A single phenylalanine was the only aromatic residue at this site on a phage tail assembly protein from Novosphingobium. Around it lay short helices and loops, where aliphatic side chains mixed with polar ones. The binder was a nanobody, numbered here sequentially along its chain rather than by an antibody scheme.

The target sequence, possibly one domain of the protein: MTTPAPSTETKPETAPDAYTLEQPIKRDAGDVTQITLRKPLAGELRGIKVGDLINGDVSSVLAVLPRIASPFITEQEAAQLDPADLAEVAGRITGFFLTSAQKTLIAQMTGAG

The starting nanobody: QVQLQESGGGLVQPGGSLRLSCAASGDDFDLLPTGWYRQAPGHQRELVAVKINRRFTAYTESVKGRFTISRDNARKMVYLQMNSLKPEDTAVYYCNAVVIYQTEDEIIQYEYWGQGTQVTVSS

Predicted complex (target, then binder):
Amino acid sequence: MTTPAPSTETKPETAPDAYTLEQPIKRDAGDVTQITLRKPLAGELRGIKVGDLINGDVSSVLAVLPRIASPFITEQEAAQLDPADLAEVAGRITGFFLTSAQKTLIAQMTGAG
Amino acid sequence: QVQLQESGGGLVQPGGSLRLSCAASGDDFDLLPTGWYRQAPGHQRELVAVKINRRFTAYTESVKGRFTISRDNARKMVYLQMNSLKPEDTAVYYCNAVVIYQTEDEIIQYEYWGQGTQVTVSS
């Protein structure tokens, strides 16, 4: 069975760990269509204020993204992200620093909760 | 360390308005996610309004359109404007802030709470 070859895309749009890019990252070996973000470790935040990440500061988001994204993306690739993808990534990064109550209330704002 | 102190509660008739204030002291206030919780007697404390950053402000359904959270970073103040008040809004209201302590080796999140201010809506 070859049709759902990248099974990692079976639930990408709403999964907290995976995000399907509006515009894939182009590579010779095959485009990156989906990325997973993890919560940064303290060492991965050197030079970056968490408050700036919470506020969606673009420079801070671009600096942290290569350190926490899977598959690895370069800083140049991060800087070339579609603006809608960057906005979504920034929002997911903000979410790493919210309490459960805050996340629940924000989900209700979007009608998802 | 952050300290939060609420004021502006009181007794008001249905349909009235109150503005709650929360004075914050401490470093990095303008980077803190802030919110307002309320607790009526015999009920669990519930989050009614939160302001994460400039983009994300959210309200529980029962207060949408009536309550507005805002911040004055220069004065280190958080506000809750409460309009069209109803008896079911009667509660102790608490200001809340999430503080993130960041060092080279640690990221620690901690919630700070004010002492609460009573809002009573009755005829």
């Amino acid at each position: 069975m070859t049709t759902p070859a990248p099974s990692t895309e079976t639930k990408p749009e709403t999964a907290p760990d995976a995000y399907t890019l509006e515009q894939p990252i182009k590579r010779d070996a095959g485009d990156v269509t989906q990325i997973t973000l993890r919560k940064p470790l303290a060492g991965e935040l050197r030079g970056i204020k968490v408050g700036d990440l919470i506020n969606g500061d673009v420079s801070s988001v671009l600096a942290v993204l290569p350190r926490i994204a899977s598959p690895f993306i370069t800083e140049q690739e991060a800087a070339q992200l579609d603006p809608a993808d960057l906005a979504e990534v920034a929002g997911r990064i903000t979410g790493f620093f919210l309490t459960s109550a805050q996340k629940t209330l924000i989900a209700q704002m979007t009608g998802a909760g | 360390q952050v300290q939060l102190q609420e004021s502006g509660g009181g007794l008001v008739q249905p349909g009235g308005s109150l503005r709650l204030s929360c004075a914050a002291s401490g470093d990095d206030f303008d980077l803190l996610p802030t919110g307002w919780y309320r607790q009526a007697p015999g009920h669990q404390r519930e989050l009614v309004a939160v302001k994460i950053n400039r983009r994300f402000t959210a309200y529980t359904e029962s207060v949408k359109g009536r309550f507005t959270i805002s911040r004055d970073n220069a004065r280190k103040m958080v506000y809750l404007q409460m309009n069209s008040l109803k008896p079911e809004d009667t509660a102790v209201y608490y200001c809340n802030a999430v503080v993130i302590y960041q060092t080279e080796d640690e990221i620690i999140q901690y919630e700070y709470w004010g002492q609460g201010t009573q809002v009573t809506v009755s005829s």

Every structure was modelled, and every effect on binding was a computed judgment of that model's interface, never a measurement.

In the starting model, the nanobody's CDR3 lay over the target's Phe97 and reached across to Ala42, Leu45 and Val50. CDR2 and framework residue Leu47 met the target helix running from Ala101 to Met109, while CDR1 touched the target's Ile54. Each trial mutated the working design, the best one up to that point.

## Trial 1: positions 52 and 58

Leucine in place of Ile52 and isoleucine in place of Ala58, both in CDR2, were computed to be strongly unfavorable. Ile52 had rested on the target's Leu98, Gln102 and Ile106, and Ala58 on Leu105, Ile106 and Met109. The variant could not be placed reliably on the target. Both mutations were hydrophobic, so altered shape or bulk was the likely trouble, though neither could be blamed alone.

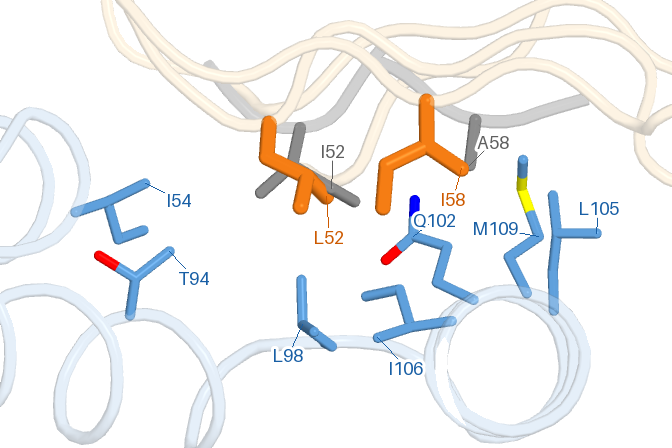
Leucine in place of Ile52 and isoleucine in place of Ala58, near the target's Leu98, Leu105, Ile106 and Met109, with old side chains gray, new ones orange and target residues blue. Only one of the repeated predictions is pictured each time, with dashes for its possible hydrogen bonds; the text goes by what most predictions agree on, which may be fewer bonds.

## Trial 2: position 100

Valine in place of Ile100, in CDR3, scored level with the working design. Isoleucine had touched the target's Val50 and Phe97, whereas valine, one carbon smaller, reached only Val50. The nanobody's Gln109 also stopped packing against Phe97. Modest trimming seemed tolerable here, but it gained nothing, and isoleucine stayed.

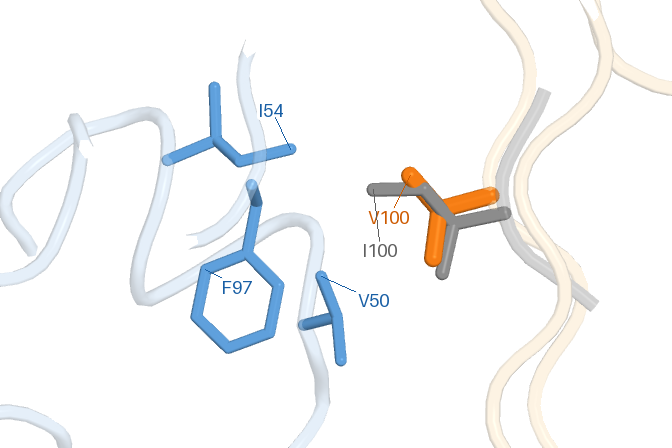
Valine in place of Ile100, beside the target's Val50, Ile54 and Phe97.

## Trial 3: positions 50 and 107

Tyrosine in place of Val50 in CDR2, with alanine in place of Ile107 in CDR3, came out far behind in the prediction. The valine had met the target's Gln102 and Leu105, and the isoleucine its Ala42 and Leu45. No trustworthy binding arrangement emerged. The ring may have crowded the helix, or alanine may have left a hydrophobic patch uncovered.

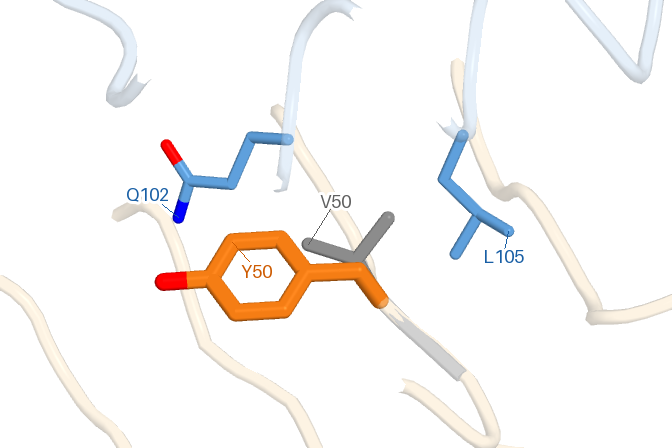
Tyrosine in place of Val50, near the target's Gln102 and Leu105, with the variant laid onto the earlier design's pose.

## Trial 4: position 102

Methionine in place of Gln102, in the nanobody's CDR3, was disfavored by the calculation. The glutamine had hydrogen-bonded to the backbone of the target's Ile48 and Val50 while leaning on Val50. Methionine touched Leu45 and Val50 but had no amide to make those bonds. The extra nonpolar contact apparently could not pay for leaving the target's backbone without its partner.

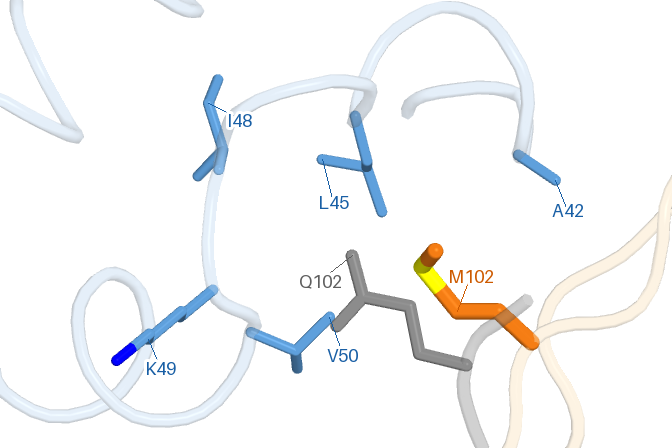
Methionine in place of Gln102, near the target's Leu45, Ile48 and Val50.

## Trial 5: positions 96 and 105

Arginine in place of Asn96 and valine in place of Asp105, both in CDR3, were together predicted to be harmful. Asn96 had grazed the target's Gln102, and arginine found no lasting partner. Valine, like aspartate, only brushed the target's Ala42. Elsewhere, the nanobody's Val50 lost its packing on the target's Leu105, as did its Gln109 on Phe97. The cost may have been indirect, and its source was unresolved.

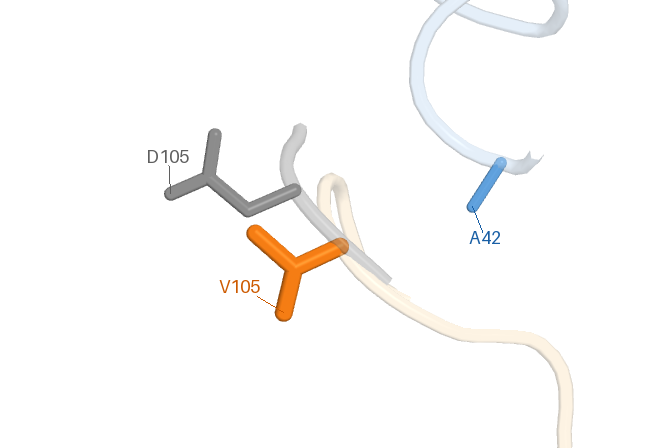
Valine in place of Asp105, beside the target's Ala42.

## Trial 6: positions 32 and 56

Phenylalanine in place of Leu32 in CDR1, with lysine in place of Phe56 in CDR2, came out ahead in the prediction and became the working design. Leucine had made no stable contact, but the new ring lay against the target's Ile54. The nanobody's Asn53 also packed there, and the backbone of its Arg54 hydrogen-bonded to the target's Asn55. In exchange, the nanobody's Pro33 left Ile54 and its Val50 left Leu105. Neither residue at position 56 held a contact. Covering Ile54 with a ring made chemical sense, but this trial could not divide the credit.

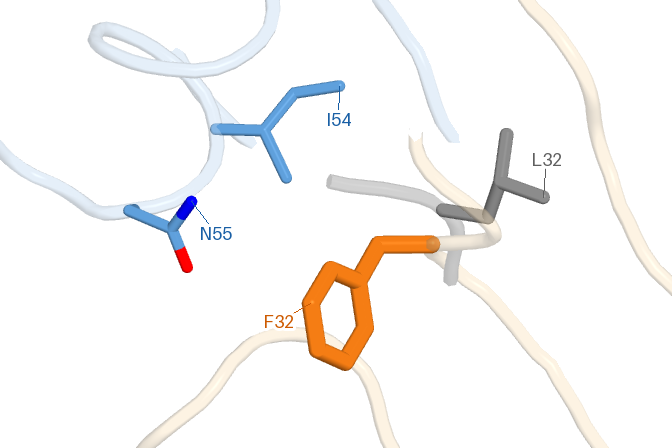
Phenylalanine in place of Leu32, near the target's Ile54 and Asn55.

## Trial 7: position 52

Aspartate in place of Ile52 scored far below the working design. The CDR2 isoleucine had sat against the target's Leu98 and Ile106, and with aspartate the model found no dependable way to seat the nanobody. A carboxylate pressed against those hydrocarbon side chains would give up water without gaining a partner, a plausible reason for so large a loss.

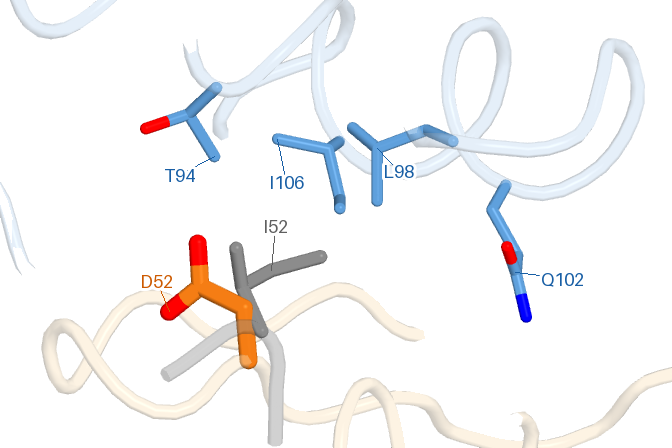
Aspartate in place of Ile52, near the target's Leu98, Gln102 and Ile106.

## Trial 8: position 105

Glycine in place of Asp105 was predicted to be harmless, though no improvement, and was not kept. Both residues merely skimmed the target's Ala42, suggesting that this CDR3 side chain did little. Farther away, the nanobody's Leu31 gained a backbone hydrogen bond to the target's Asn55 and its Pro33 regained Ile54, while its Ala58 lost Met109.

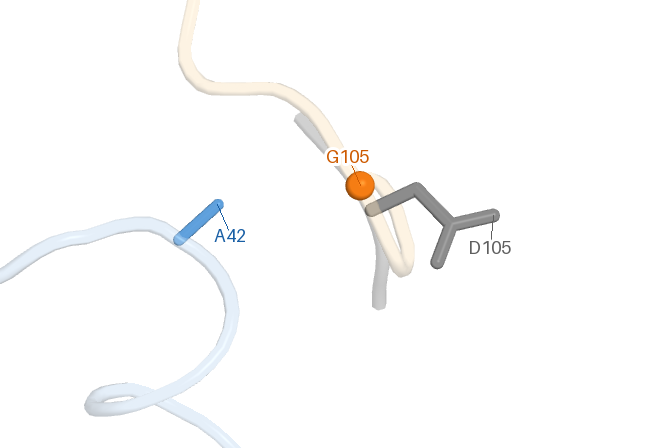
Glycine in place of Asp105, beside the target's Ala42.

## Trial 9: position 58

Methionine in place of Ala58 was computed to be unfavorable. Both side chains met the target's Leu105, Ile106 and Met109, so the contacts alone did not explain the loss. One reading was that CDR2 already lay close to this helix, with room for a methyl group and little more.

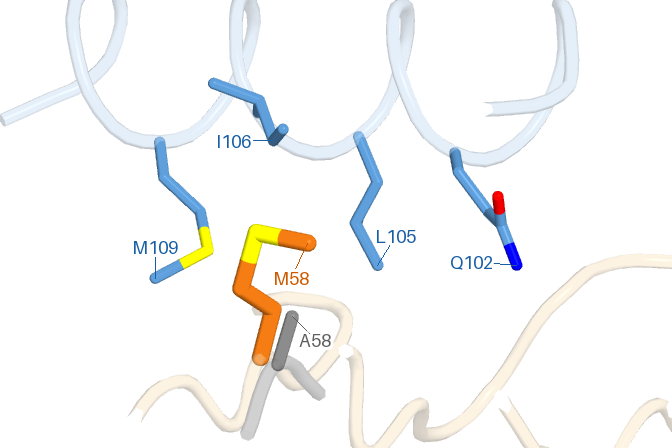
Methionine in place of Ala58, against the target's Leu105, Ile106 and Met109.

## Trial 10: position 32

Leucine in place of Phe32, restoring the original CDR1 residue, made no clear difference to the prediction. The ring's packing on the target's Ile54 gave way to light contact with Gly51 and Ile54, and the backbone bond from the nanobody's Arg54 to the target's Asn55 disappeared. Phenylalanine stayed, but it could hardly explain the earlier gain alone. The mutation to Lys56 may have contributed, despite making no steady contact.

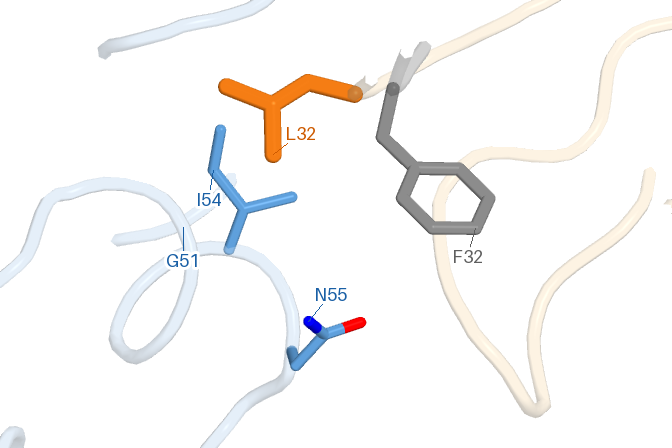
Leucine in place of Phe32, near the target's Gly51, Ile54 and Asn55.

## Trial 11: positions 33 and 109

With methionine in place of Pro33 in CDR1 and asparagine in place of Gln109 in CDR3, the design came out behind. Proline had touched the target's Leu98 and Gln102, whereas methionine touched Gln102 and Ile106. Asparagine preserved the hydrogen bond to the backbone of the target's Phe97.

The whole nanobody shifted, however. Its Asp30 reached the target's Gly51 and its Phe32 reached Thr94 and Phe97, but its Leu47 came off Ala101 and Gln102, and its Val50 off Gln102. That weaker hold on the helix may have outweighed the new contacts.

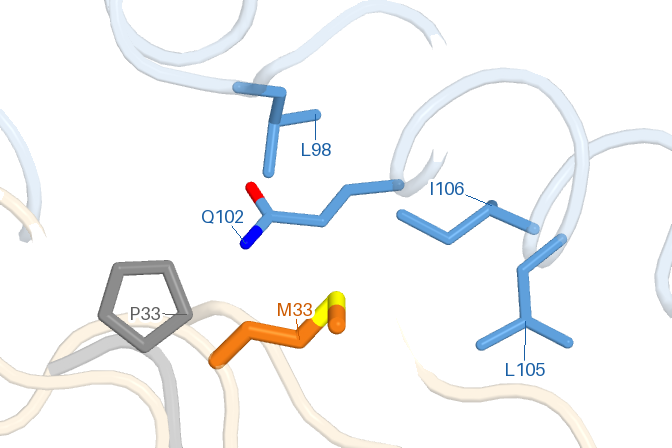
Methionine in place of Pro33, near the target's Leu98, Gln102 and Ile106.

## Trial 12: positions 33 and 105

The calculation disfavored glycine in place of Pro33 combined with glutamate in place of Asp105. Glycine gave up proline's packing and only grazed the target's Gln102, while glutamate remained marginal beside Ala42. The nanobody's Val50 recovered the target's Leu105, but its Ile52, Asn53 and Arg54 lost contacts with Ile106, Ile54 and Asn55, respectively. Proline may have braced CDR1 and the neighboring CDR2, although it was never replaced on its own.

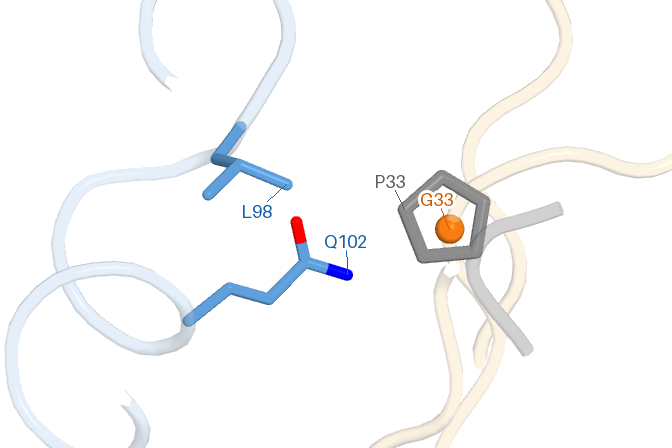
Glycine in place of Pro33, near the target's Leu98 and Gln102.

## Trial 13: positions 32 and 107

Proline in place of Phe32, with threonine in place of Ile107, was computed to be about neutral and was not kept. Proline lost the contact with the target's Ile54, and threonine only skimmed Ala42, Leu45 and Val50, where isoleucine had packed on the first two. The nanobody's Asn53 lost Ile54 and its Arg54 lost the bond to Asn55. Meanwhile its Pro33 settled on the target's Ile54 and its Glu111 on Thr99, perhaps making up the difference.

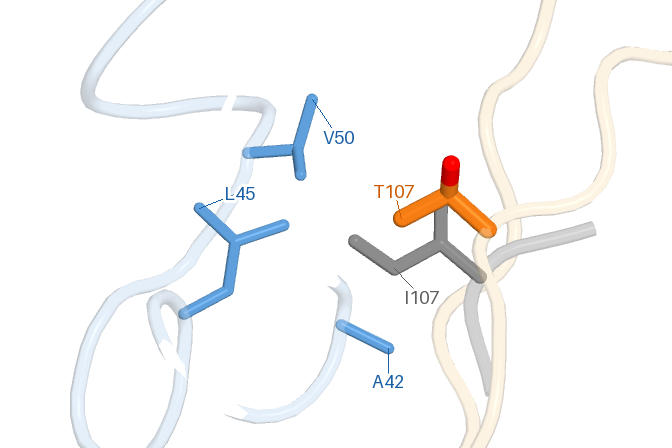
Threonine in place of Ile107, near the target's Ala42, Leu45 and Val50.

## Trial 14: position 100

Arginine in place of Ile100 scored below the working design. It kept contact with the target's Phe97, hydrogen-bonded to that residue's backbone and reached Ile54, but it left Val50. Since valine had held Val50 and been tolerated, this CDR3 position seemed to suit a compact hydrophobic group. A new hydrogen bond probably could not offset putting a charge among nonpolar neighbors.

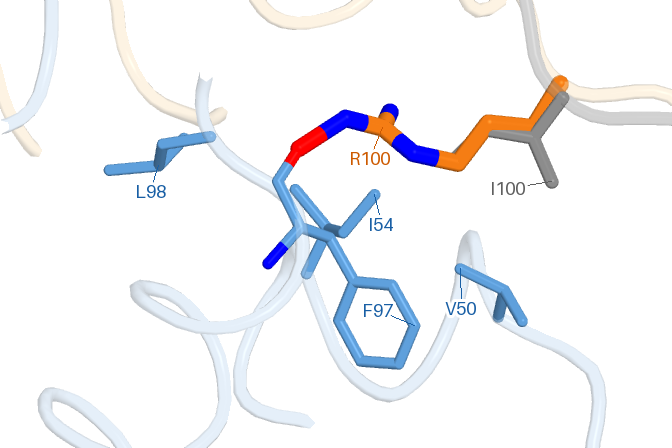
Arginine in place of Ile100, among the target's Val50, Ile54 and Phe97.

## Trial 15: positions 52 and 105

Valine in place of Ile52 and asparagine in place of Asp105 were predicted to be harmless, without displacing the working design. Valine maintained the packing on the target's Leu98 and Ile106. Asparagine traded a faint contact with Ala42 for a hydrogen bond to the target's Arg46, with no net benefit for the pair. Valine shares isoleucine's branching next to the backbone, which leucine lacks, so that shape may have mattered at position 52.

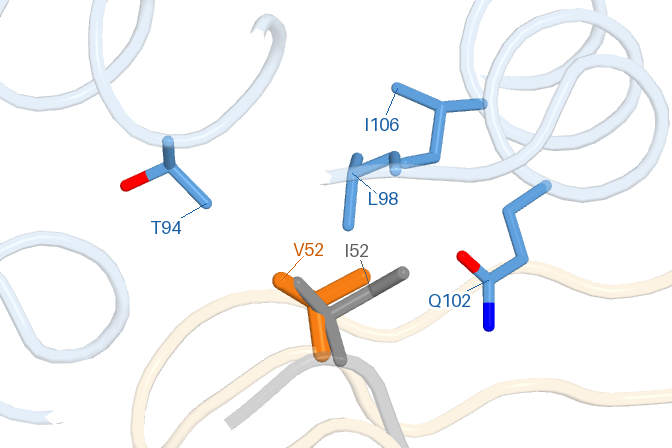
Valine in place of Ile52, near the target's Leu98 and Ile106.

## Trial 16: positions 58 and 109

Isoleucine in place of Ala58, with tyrosine in place of Gln109, was predicted to be harmful. Isoleucine retained the target's Ile106 and Met109 but lost Leu105. Tyrosine packed on the target's Phe97 and hydrogen-bonded to Lys39, giving up glutamine's bond to the Phe97 backbone. Either mutation could have been responsible, though the result again fitted limited room at position 58.

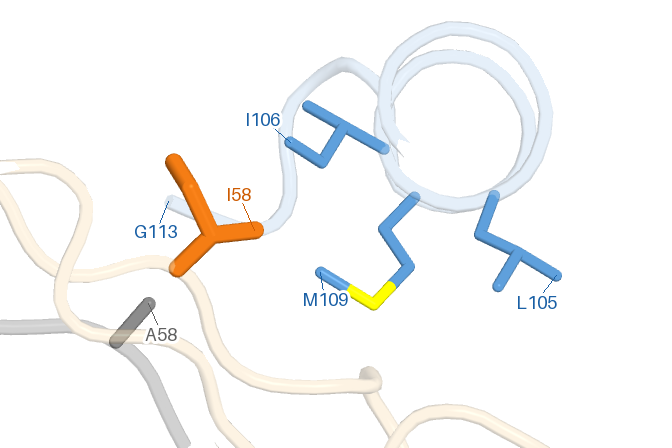
Isoleucine in place of Ala58, against the target's Leu105, Ile106 and Met109.

## Trial 17: position 31

Asparagine in place of Leu31, in CDR1, was favored by the calculation and was kept. Leucine had made no lasting contact. Asparagine nestled against the target's Gly51 and hydrogen-bonded to Asn55 through both its backbone and its side chain, and the neighboring Phe32 now reached Gly51 too. A short amide likely suited this spot because glycine allowed a close approach and Asn55 offered a polar partner.

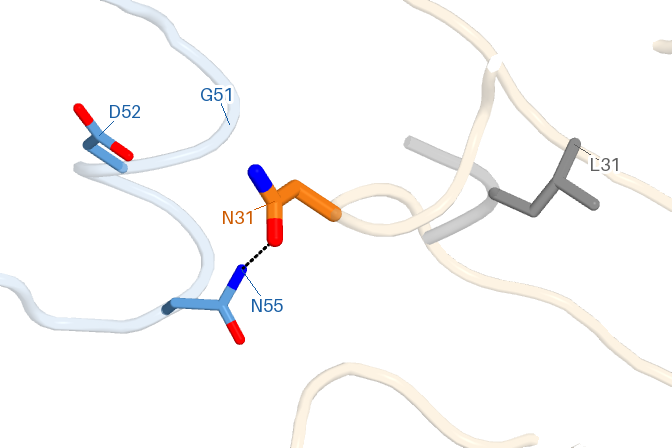
Asparagine in place of Leu31, near the target's Gly51, Asp52 and Asn55, with the old binder laid onto the new pose.

## The design and its target

The best design overall carried asparagine in place of Leu31, phenylalanine in place of Leu32 and lysine in place of Phe56. It scored far above the starting nanobody, with a confidently predicted interface.

Its sequence: QVQLQESGGGLVQPGGSLRLSCAASGDDFDNFPTGWYRQAPGHQRELVAVKINRRKTAYTESVKGRFTISRDNARKMVYLQMNSLKPEDTAVYYCNAVVIYQTEDEIIQYEYWGQGTQVTVSS

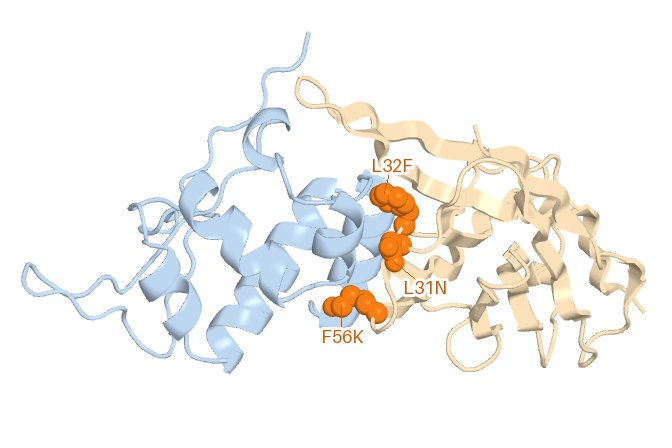
The final complex, with the target pale blue, the nanobody pale orange and the side chains that differ from the start as orange spheres.

The predictions favored compact hydrophobic side chains over the target's nonpolar patches. On the nanobody, that meant isoleucine or valine at 52 against the target's Leu98 and Ile106, the same pair at 100 beside the target's Val50, and a small alanine at 58 against Leu105, Ile106 and Met109. Framework Leu47 added packing on that helix, and the nanobody's Ile107 covered the target's Ala42 and Leu45.

They also favored well-placed amides: the nanobody's Gln102 for the target's backbone at Ile48 and Val50, and its Asn31 for the target's Asn55, which lay next to the backbone bond from the nanobody's Asn53 to Ile54. Nanobody positions 32 and 105 appeared more forgiving, and Lys56 belonged to a favored pair of mutations without an evident role.

What the predictions argued against, on the nanobody, was aspartate at 52, arginine at 100, bulk at 58, trading the amide at 102 for a hydrophobic group and, less certainly, replacing Pro33.